Mutating a minibinder against BrxF

The target was BrxF, a P-loop-containing protein of the BREX-3 system from Bacillaceae.

Target sequence: MSADLVKKIEQELEGISTRYYKMILVCELSKGTAVKKAAESFGIPLLNISMLLSEKLKEYPSKRMAGRVHSLLSDILRNAGSSTLCLEHIEVLFDPTLKQDVIQLLQPLSRNYTLVVSWKGSYDGRRFVYAVPGHPEYYECKEFDGIIVTE

Starting binder sequence: MTYAEVLDRLKARLARRRGAARASARLRFLAFAYFRSVDADDLEEYLEEMERRGDDGIDEDALRELFENNGLDLESSFVRQFLRIVFD

Folding the sequences together gives this model.
């Protein structure tokens, strides 16, 4: 029974093309590997977002980084060469330097790509949370128009 | 330990280094973005080794192995530049 998340991801991928936002948030906690395993099993490109984005952001002064995130992320997705993509290590997006609302950044991109996203924060059935109140990277989102996969 | 907590302890450890103030905010951001590229179990293990040693010695072989095991290449990494500044 240890592969249930990977099977749930496969099942949701089979039906996702009818959705406006084709995004699957996989709540696998900080040590989960389900998105990585799904990418390997289904031949879906796996994108390390913190790595790929930081390699592009290094070309900009820090004051200009926030304004470049959307276009650089769009380039990263386009360069992957597939319409279905697995995203891991999105946690760079919580850095206050980048000034992003993470779900509101990613959700619109899922109109053009099917996105399977590793969520390392928490989900309590009502809201997505990363970090804790008072933390510089604290993030909370109650609105998500996509698929949520949990154990 | 949550991923955010592991990163906080790593940041705190590195901030205590004498050279930490010489690293620009930009370089710190880029280096920590790269640390965010590492799987949580591996990052936690690296942090525990740093804490156990209680010294300046970041083991470059251990860092290279950490990054390679996560599909990352240290050769063009601003992490190495950041750590050289922080550790003198």
């Amino acid at each position: 029974m240890s592969a249930d998340l990977v099977k749930k991801i496969e099942q949701e991928l089979e039906g996702i093309s009818t959705r406006y936002y084709k995004m699957i948030l996989v709540c696998e906690l900080s040590k989960g590997t389900a998105v990585k395993k799904a990418a390997e099993s289904f031949g879906i490109p796996l994108l390390n977002i913190s790595m790929l984005l930081s390699e592009k952001l290094k070309e900009y002064p820090s004051k200009r980084m926030a304004g470049r995130v959307h276009s650089l992320l769009s380039d990263i997705l386009r360069n992957a060469g597939s319409s279905t993509l697995c995203l891991e290590h999105i946690e760079v997006l919580f850095d206050p330097t980048l000034k992003q609302d993470v779900i509101q950044l990613l959700q619109p991109l899922s109109r053009n790509y099917t996105l399977v996203v590793s969520w390392k924060g928490s989900y309590d059935g009502r809201r997505f949370v990363y970090a804790v109140p008072g933390h510089p990277e604290y993030y909370e989102c109650k609105e998500f128009d996509g698929i949520i996969v949990t154990e | 330990m949550t991923y955010a907590e592991v990163l906080d302890r790593l940041k705190a450890r590195l901030a205590r280094r004498r050279g930490a103030a010489r690293a620009s905010a930009r370089l710190r951001f880029l280096a920590f973005a790269y640390f965010r590229s590492v799987d949580a179990d591996d990052l936690e293990e690296y942090l525990e080794e740093m804490e156990r040693r209680g010294d300046d010695g970041i083991d470059e072989d251990a860092l290279r192995e950490l990054f390679e095991n996560n599909g990352l290449d240290l050769e063009s990494s601003f992490v190495r530049q950041f750590l050289r500044i922080v550790f003198d």

All structures and binding effects described here were predicted by computation rather than measured in a laboratory.

The first design carried Asp8Thr. In the binder's first helix, Asp8 lay against the target's His135 and hydrogen-bonded to it. In simulations of the complex, the variant was predicted to bind about as favorably as the starting design, which remained the parent, the best design so far. Threonine lost the close packing but kept the hydrogen bond, suggesting that a short polar side chain sufficed without a negative charge.

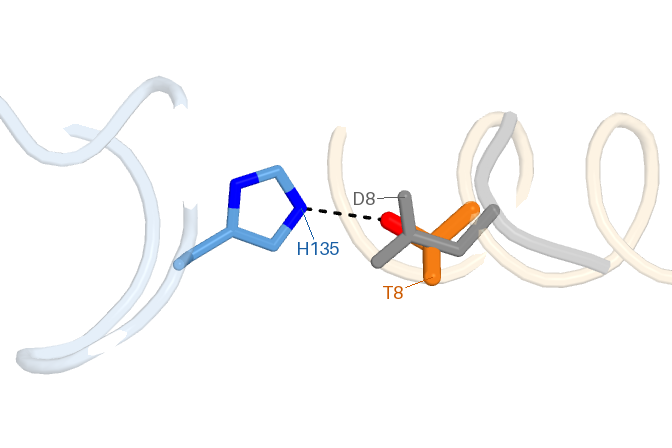
Asp8Thr beside the target's His135, with the old side chain gray, the new one orange and target residues blue. Throughout, dashed lines are the polar contacts of just the one model drawn; some don't hold up in repeat predictions, and the text doesn't count them.

Ser37Ala changed a residue in the third helix that touched the target's Ser50 and Met51 and hydrogen-bonded through its backbone to Asn48. Built from the parent, this variant was predicted to be the stronger binder and became the new parent. Alanine kept the same contacts, so they did not explain the gain. It may have steadied the helix or avoided the cost of burying a hydroxyl.

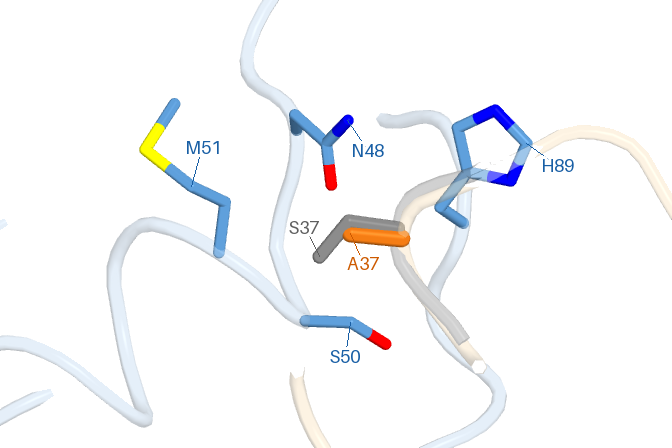
Ser37Ala with the target's Asn48, Ser50, Met51 and His89.

Next door, Arg36His replaced an arginine that rested against the target's Glu91, Val92 and Asp95 and formed salt bridges with Asp95 and Glu137. With histidine introduced, predicted binding weakened greatly. The ring still touched Glu91 and Val92 and hydrogen-bonded to Glu137, but both salt bridges were gone. Shorter and mostly uncharged, histidine was probably a poor match for this acidic patch.

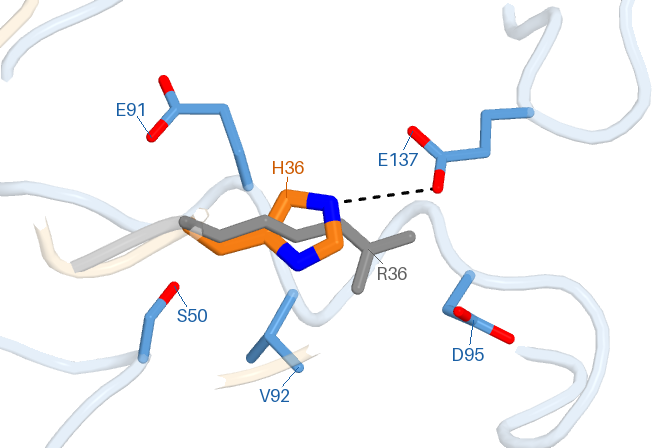
Arg36His with the target's Glu91, Val92, Asp95 and Glu137.

Arg26Ser + Ala33His altered two positions in the third helix. Arg26 hydrogen-bonded to the target's backbone at Lys58 and Tyr60, while Ala33 just grazed its Ser50, Ser54 and Val92. The computed result was a large setback, and the binder could not be placed reliably. Serine may have been too short to reach that backbone, or histidine too bulky for alanine's space; the pair could not separate these possibilities.

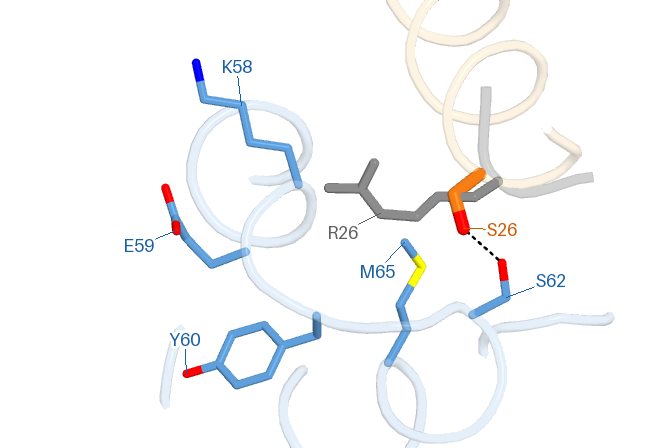
Arg26Ser near the target's Lys58, Tyr60 and Ser62.

Ala37Ser + Val38Gly restored the serine facing the target's Ser50 and Met51 and changed the following loop residue, which only brushed the target's His89. This variant was predicted to be a much weaker binder than the parent, with no trustworthy bound arrangement. The pair undid the earlier gain, and glycine may also have loosened the end of the helix.

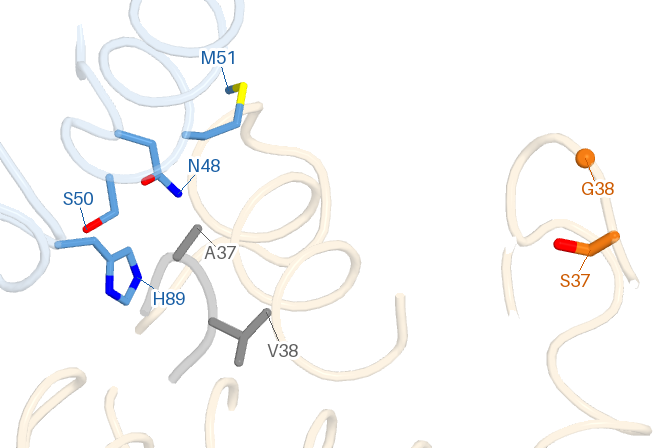
Ala37Ser + Val38Gly laid onto the parent's pose, with the target's Asn48, Ser50, Met51 and His89.

Arg26Asn + Leu72Gln changed the arginine that reached the target's backbone and a loop leucine lying against its Met51. Under these mutations, predicted affinity fell sharply. Asn26 kept the hydrogen bond to the target's Tyr60 and touched Ser62, but lost the bond to Lys58, which the binder's Phe78 also stopped touching. Gln72 still met Met51. Shorter reach at 26, greater polarity at 72, or both could have been responsible.

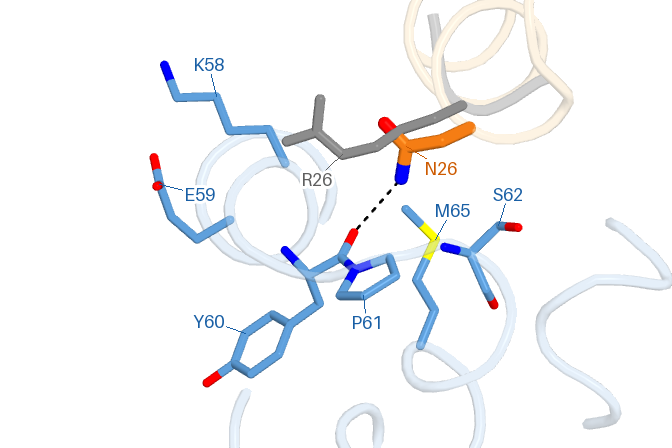
Arg26Asn with the target's Lys58, Tyr60 and Ser62.

Asp8Glu added one methylene to the side chain bonded to the target's His135. In simulations, this variant was predicted to bind less favorably than the parent. Like threonine, glutamate kept the hydrogen bond and lost the packing, so the contacts did not explain their different outcomes. A longer, more flexible chain may have cost more to hold in place.

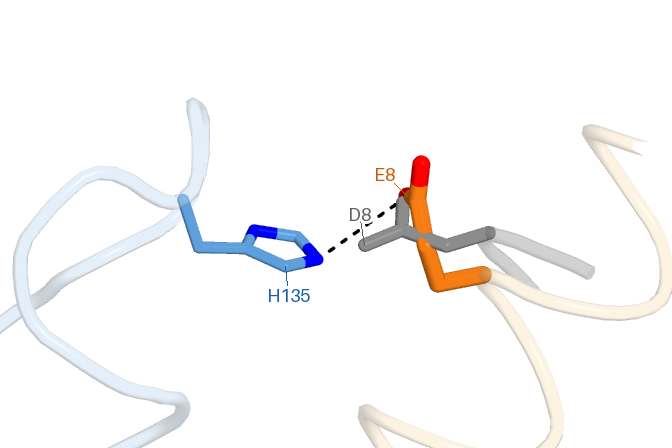
Asp8Glu beside the target's His135.

Leu72Lys changed the loop leucine at the target's Met51 on its own. The variant was predicted to be weaker than its parent. Lysine still touched Met51, but probably suited that greasy side chain less well than leucine, because a charged group is costly to shield from water.

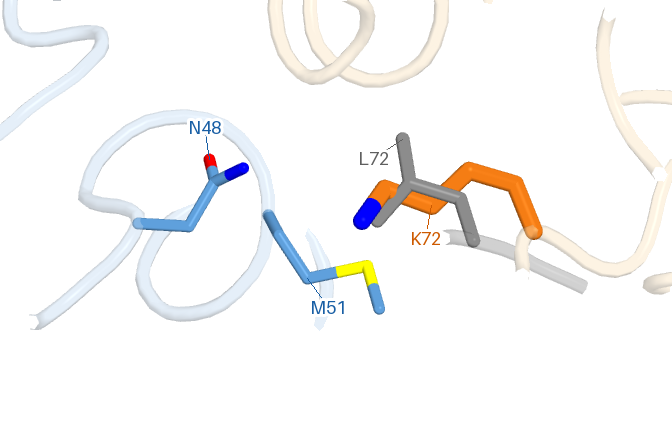
Leu72Lys with the target's Asn48 and Met51.

Ala4Gln + Arg36Thr combined a first-helix position touching the target's Tyr130 and Ala131 with the arginine bridging its Asp95 and Glu137. Once both were introduced, modelled binding weakened greatly. Gln4 kept alanine's contacts and added a hydrogen bond to the target's His135. Thr36 lay against the target's Ser50 and His89 with no salt bridges, and the binder's Ala37 lost its contacts with Asn48 and Met51. Given the histidine result, losing arginine was a plausible cause, though glutamine's share was unknown.

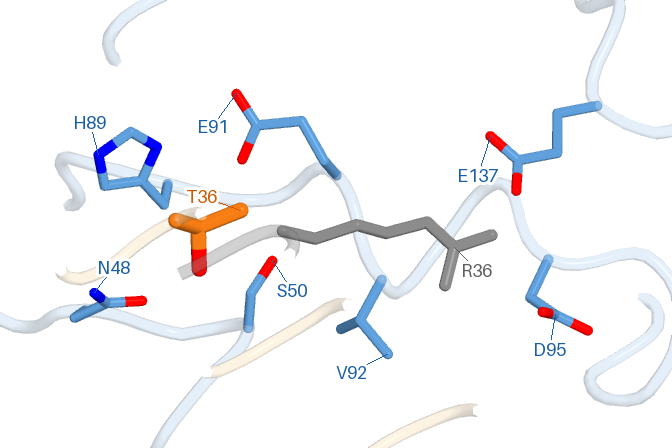
Arg36Thr with the target's Ser50, His89, Asp95 and Glu137.

Ala33Glu put a longer, acidic side chain where alanine lightly met the target's Ser50, Ser54 and Val92. The prediction amounted to a major setback. Glutamate pressed against Val92 and Asp95, bringing two negative charges together. The binder's Phe29 lost contact with the target's Leu57 and Val92, and its Lys11 lost a salt bridge to Glu137. Repulsion and crowding probably outweighed the few contacts gained elsewhere.

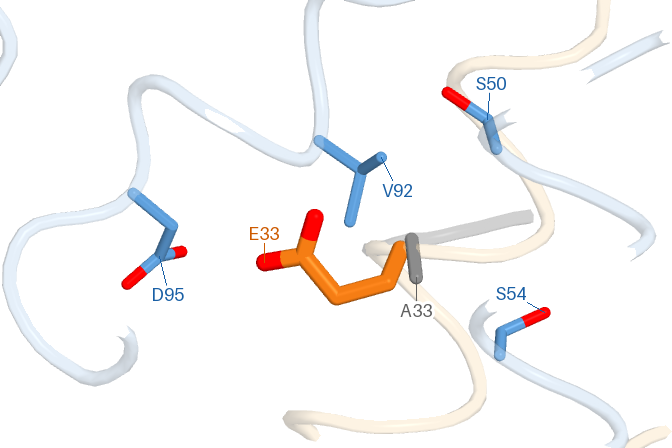
Ala33Glu with the target's Ser50, Ser54, Val92 and Asp95.

Tyr34Phe removed the hydroxyl from a third-helix tyrosine that lay across the target's Met51, Ser54 and Glu55 and hydrogen-bonded to Glu55. This variant was predicted to bind far more weakly than the parent. Phenylalanine made no lasting contact with the target, suggesting that the hydrogen bond had also held the ring in place.

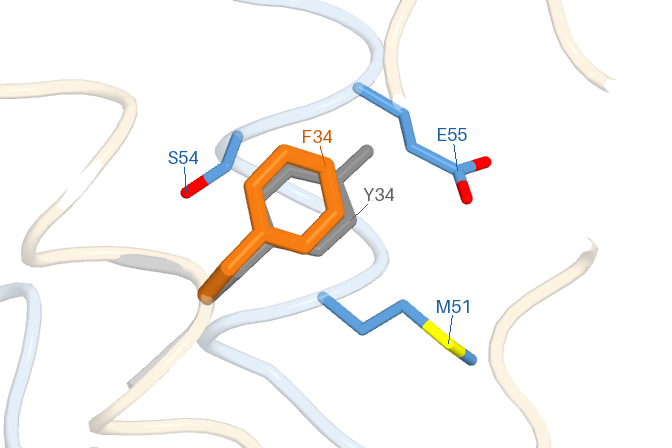
Tyr34Phe with the target's Met51, Ser54 and Glu55.

Ala37Ser + Asp41Leu paired the serine reversion, beside the target's Ser50 and Met51, with a change to a fourth-helix aspartate salt-bridged to its Lys31. Under this pair, computed affinity moved downward. Ser37 added hydrogen bonds around the target's Asn48 and Met51, but Leu41 scarcely reached Lys31, and the binder's Tyr34 lost its bond to Glu55. Both the reversion and the missing salt bridge may have contributed; extra hydrogen bonds did not guarantee a gain.

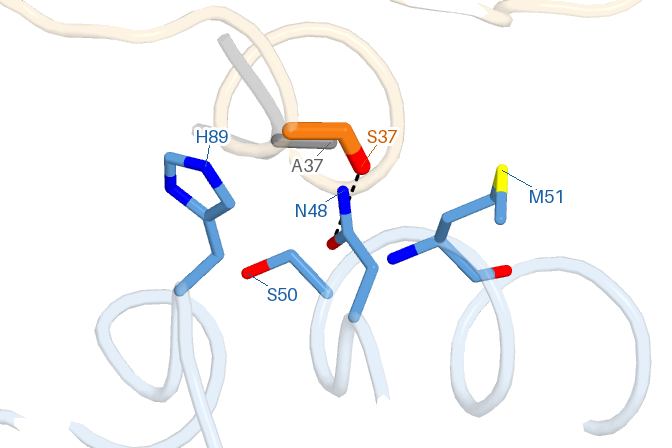
Ala37Ser with the target's Asn48, Ser50, Met51 and His89.

Leu83Phe enlarged a sixth-helix residue that had no persistent contact with the target. In the modelled complex, the variant's predicted binding was less favorable than the parent's. Phenylalanine made no such contact either, so the interface offered no explanation. The larger ring may have disturbed the binder's own packing.

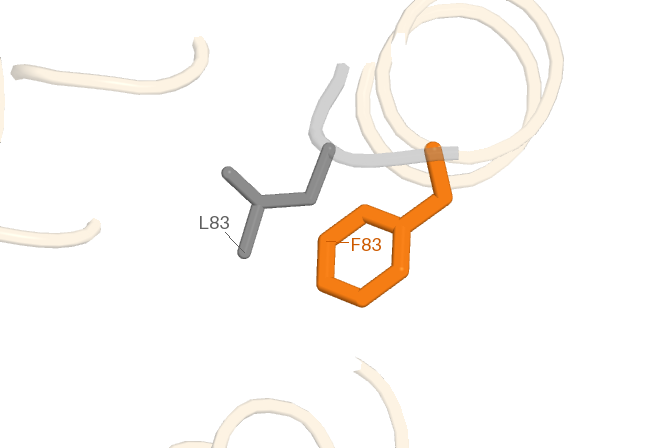
Leu83Phe, with no target residue close enough to be drawn.

Leu30Ser + Met50Glu changed a third-helix leucine nestled against the target's Lys58 and Met65 and a fourth-helix methionine away from the interface. The resulting variant was predicted to be much weaker than the parent. Ser30 lost Met65 and hardly reached Lys58, while Glu50 stayed clear of the target. Lost hydrophobic contact was a likely cause, although this pair could not exclude an effect on the binder's fold.

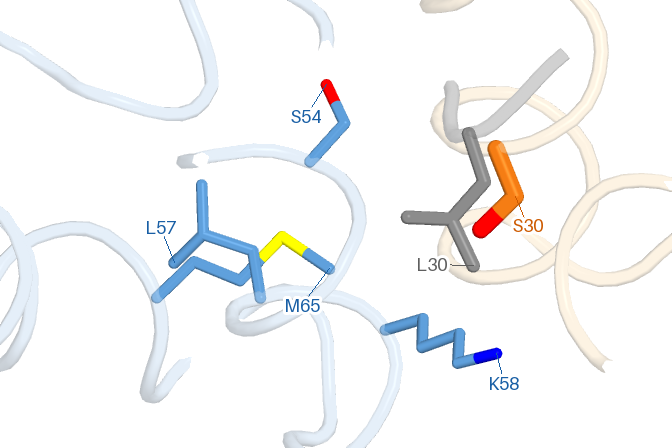
Leu30Ser with the target's Ser54, Leu57, Lys58 and Met65.

Phe29Met + Arg36Ala changed two well-connected residues of the third helix. Phe29 sat among the target's Leu57, Met65, Val92, Asp95, Thr97 and Leu98, and Arg36 bridged its Asp95 and Glu137. With both mutations in place, predicted binding dropped steeply. Met29 touched only Asp95 and Leu98, and Ala36 made just a backbone hydrogen bond to the target's His89. Methionine seemed to fill the largely hydrophobic pocket poorly, but its cost could not be separated from that of losing the salt bridges.

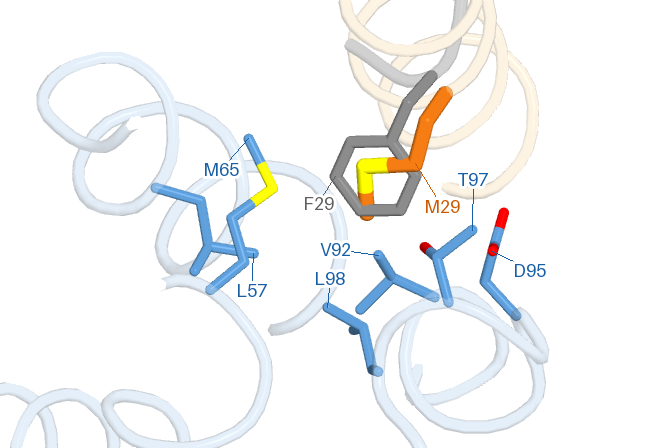
Phe29Met with the target's Leu57, Met65, Val92, Asp95, Thr97 and Leu98.

Leu30Ser was then made alone, again replacing the leucine at the target's Lys58 and Met65. In the prediction, it was a large setback. Serine once more only grazed Lys58, and the binder's Arg26 lost its hydrogen bond to the target's Tyr60. This mutation was therefore enough to cause a large loss without Met50Glu, probably because serine could not cover the methionine and the lysine's hydrocarbon stem.

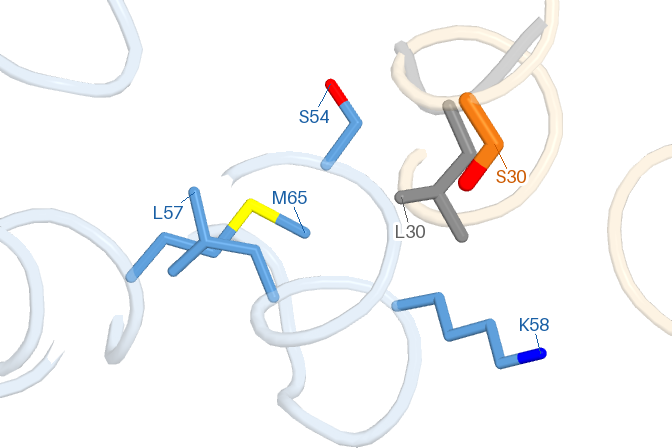
Leu30Ser alone, with the target's Ser54, Leu57, Lys58 and Met65.

Tyr3Ile + Ala4Thr changed neighbors in the first helix, where Tyr3 touched the target's Glu91 and Ala4 its Tyr130 and Ala131. This variant was predicted to be a stronger binder and became the parent. Ile3 now rested on Tyr130 instead of Glu91, and Thr4 on Ala131. The two branched side chains may have fitted this surface more snugly, but neither was tested alone.

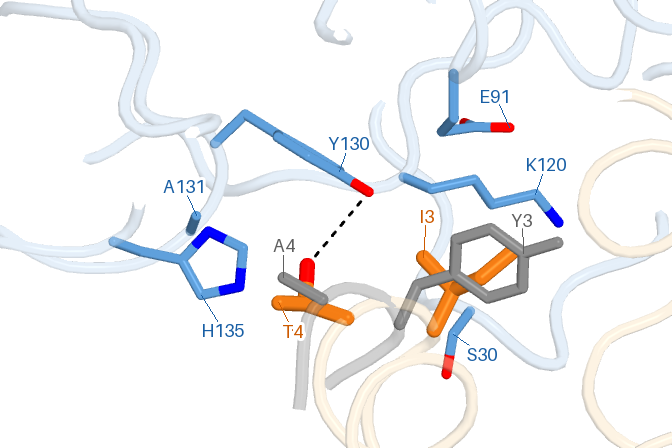
Tyr3Ile + Ala4Thr with the target's Glu91, Tyr130 and Ala131.

Arg36Asp reversed the charge of the residue salt-bridged to the target's Asp95 and Glu137. Under this mutation, predicted affinity fell far below the new parent's, and no dependable bound position emerged. Aspartate would be expected both to lose the bridges and to repel the acidic patch.

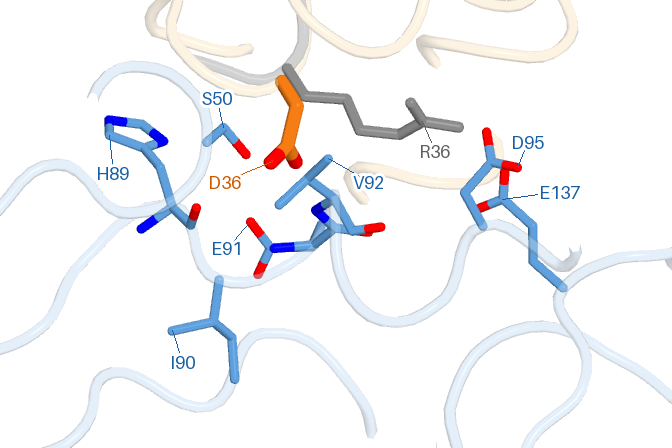
Arg36Asp laid onto the parent's pose, with the target's Glu91, Val92, Asp95 and Glu137.

The best design overall carried Tyr3Ile + Ala4Thr + Ser37Ala. It was predicted to bind far better than the starting design, with a confidently modelled interface.

Final binder sequence: MTITEVLDRLKARLARRRGAARASARLRFLAFAYFRAVDADDLEEYLEEMERRGDDGIDEDALRELFENNGLDLESSFVRQFLRIVFD

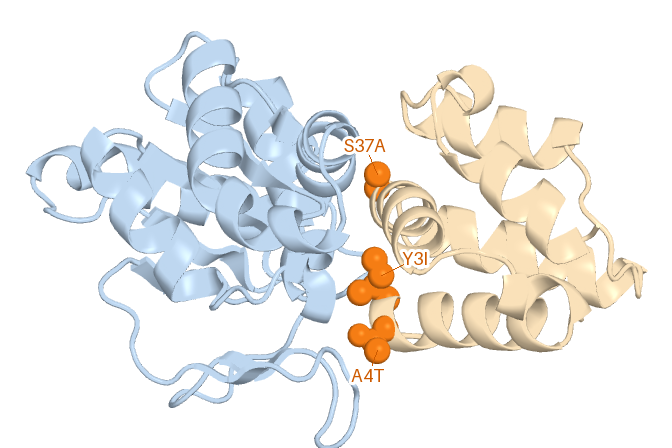
The final complex, with the target pale blue, the binder pale orange and side chains that differ from the start as orange spheres.

The predictions favored an interface carried by the binder's third helix. Position 36 called for arginine's length and positive charge at the target's Asp95 and Glu137, position 34 for tyrosine's hydroxyl at Glu55, and position 30 for a hydrophobic side chain at Lys58 and Met65. Alanine was preferred at 33 and 37. The binder's Phe29, in the hydrophobic pocket, and Arg26, reaching the target's backbone, also looked worth keeping, though both were changed only in pairs.

Around that helix, the predictions favored isoleucine and threonine together at 3 and 4, aspartate or threonine at 8, and leucine at 72. The best design also kept salt bridges from its Lys11 to the target's Glu137, its Asp39 to Lys36, and its Asp41 and Glu44 to Lys31. The predictions weighed against acidic side chains near the target's Asp95, polar replacements for the contacting leucines, and added bulk at binder position 83, even though it lay outside the interface.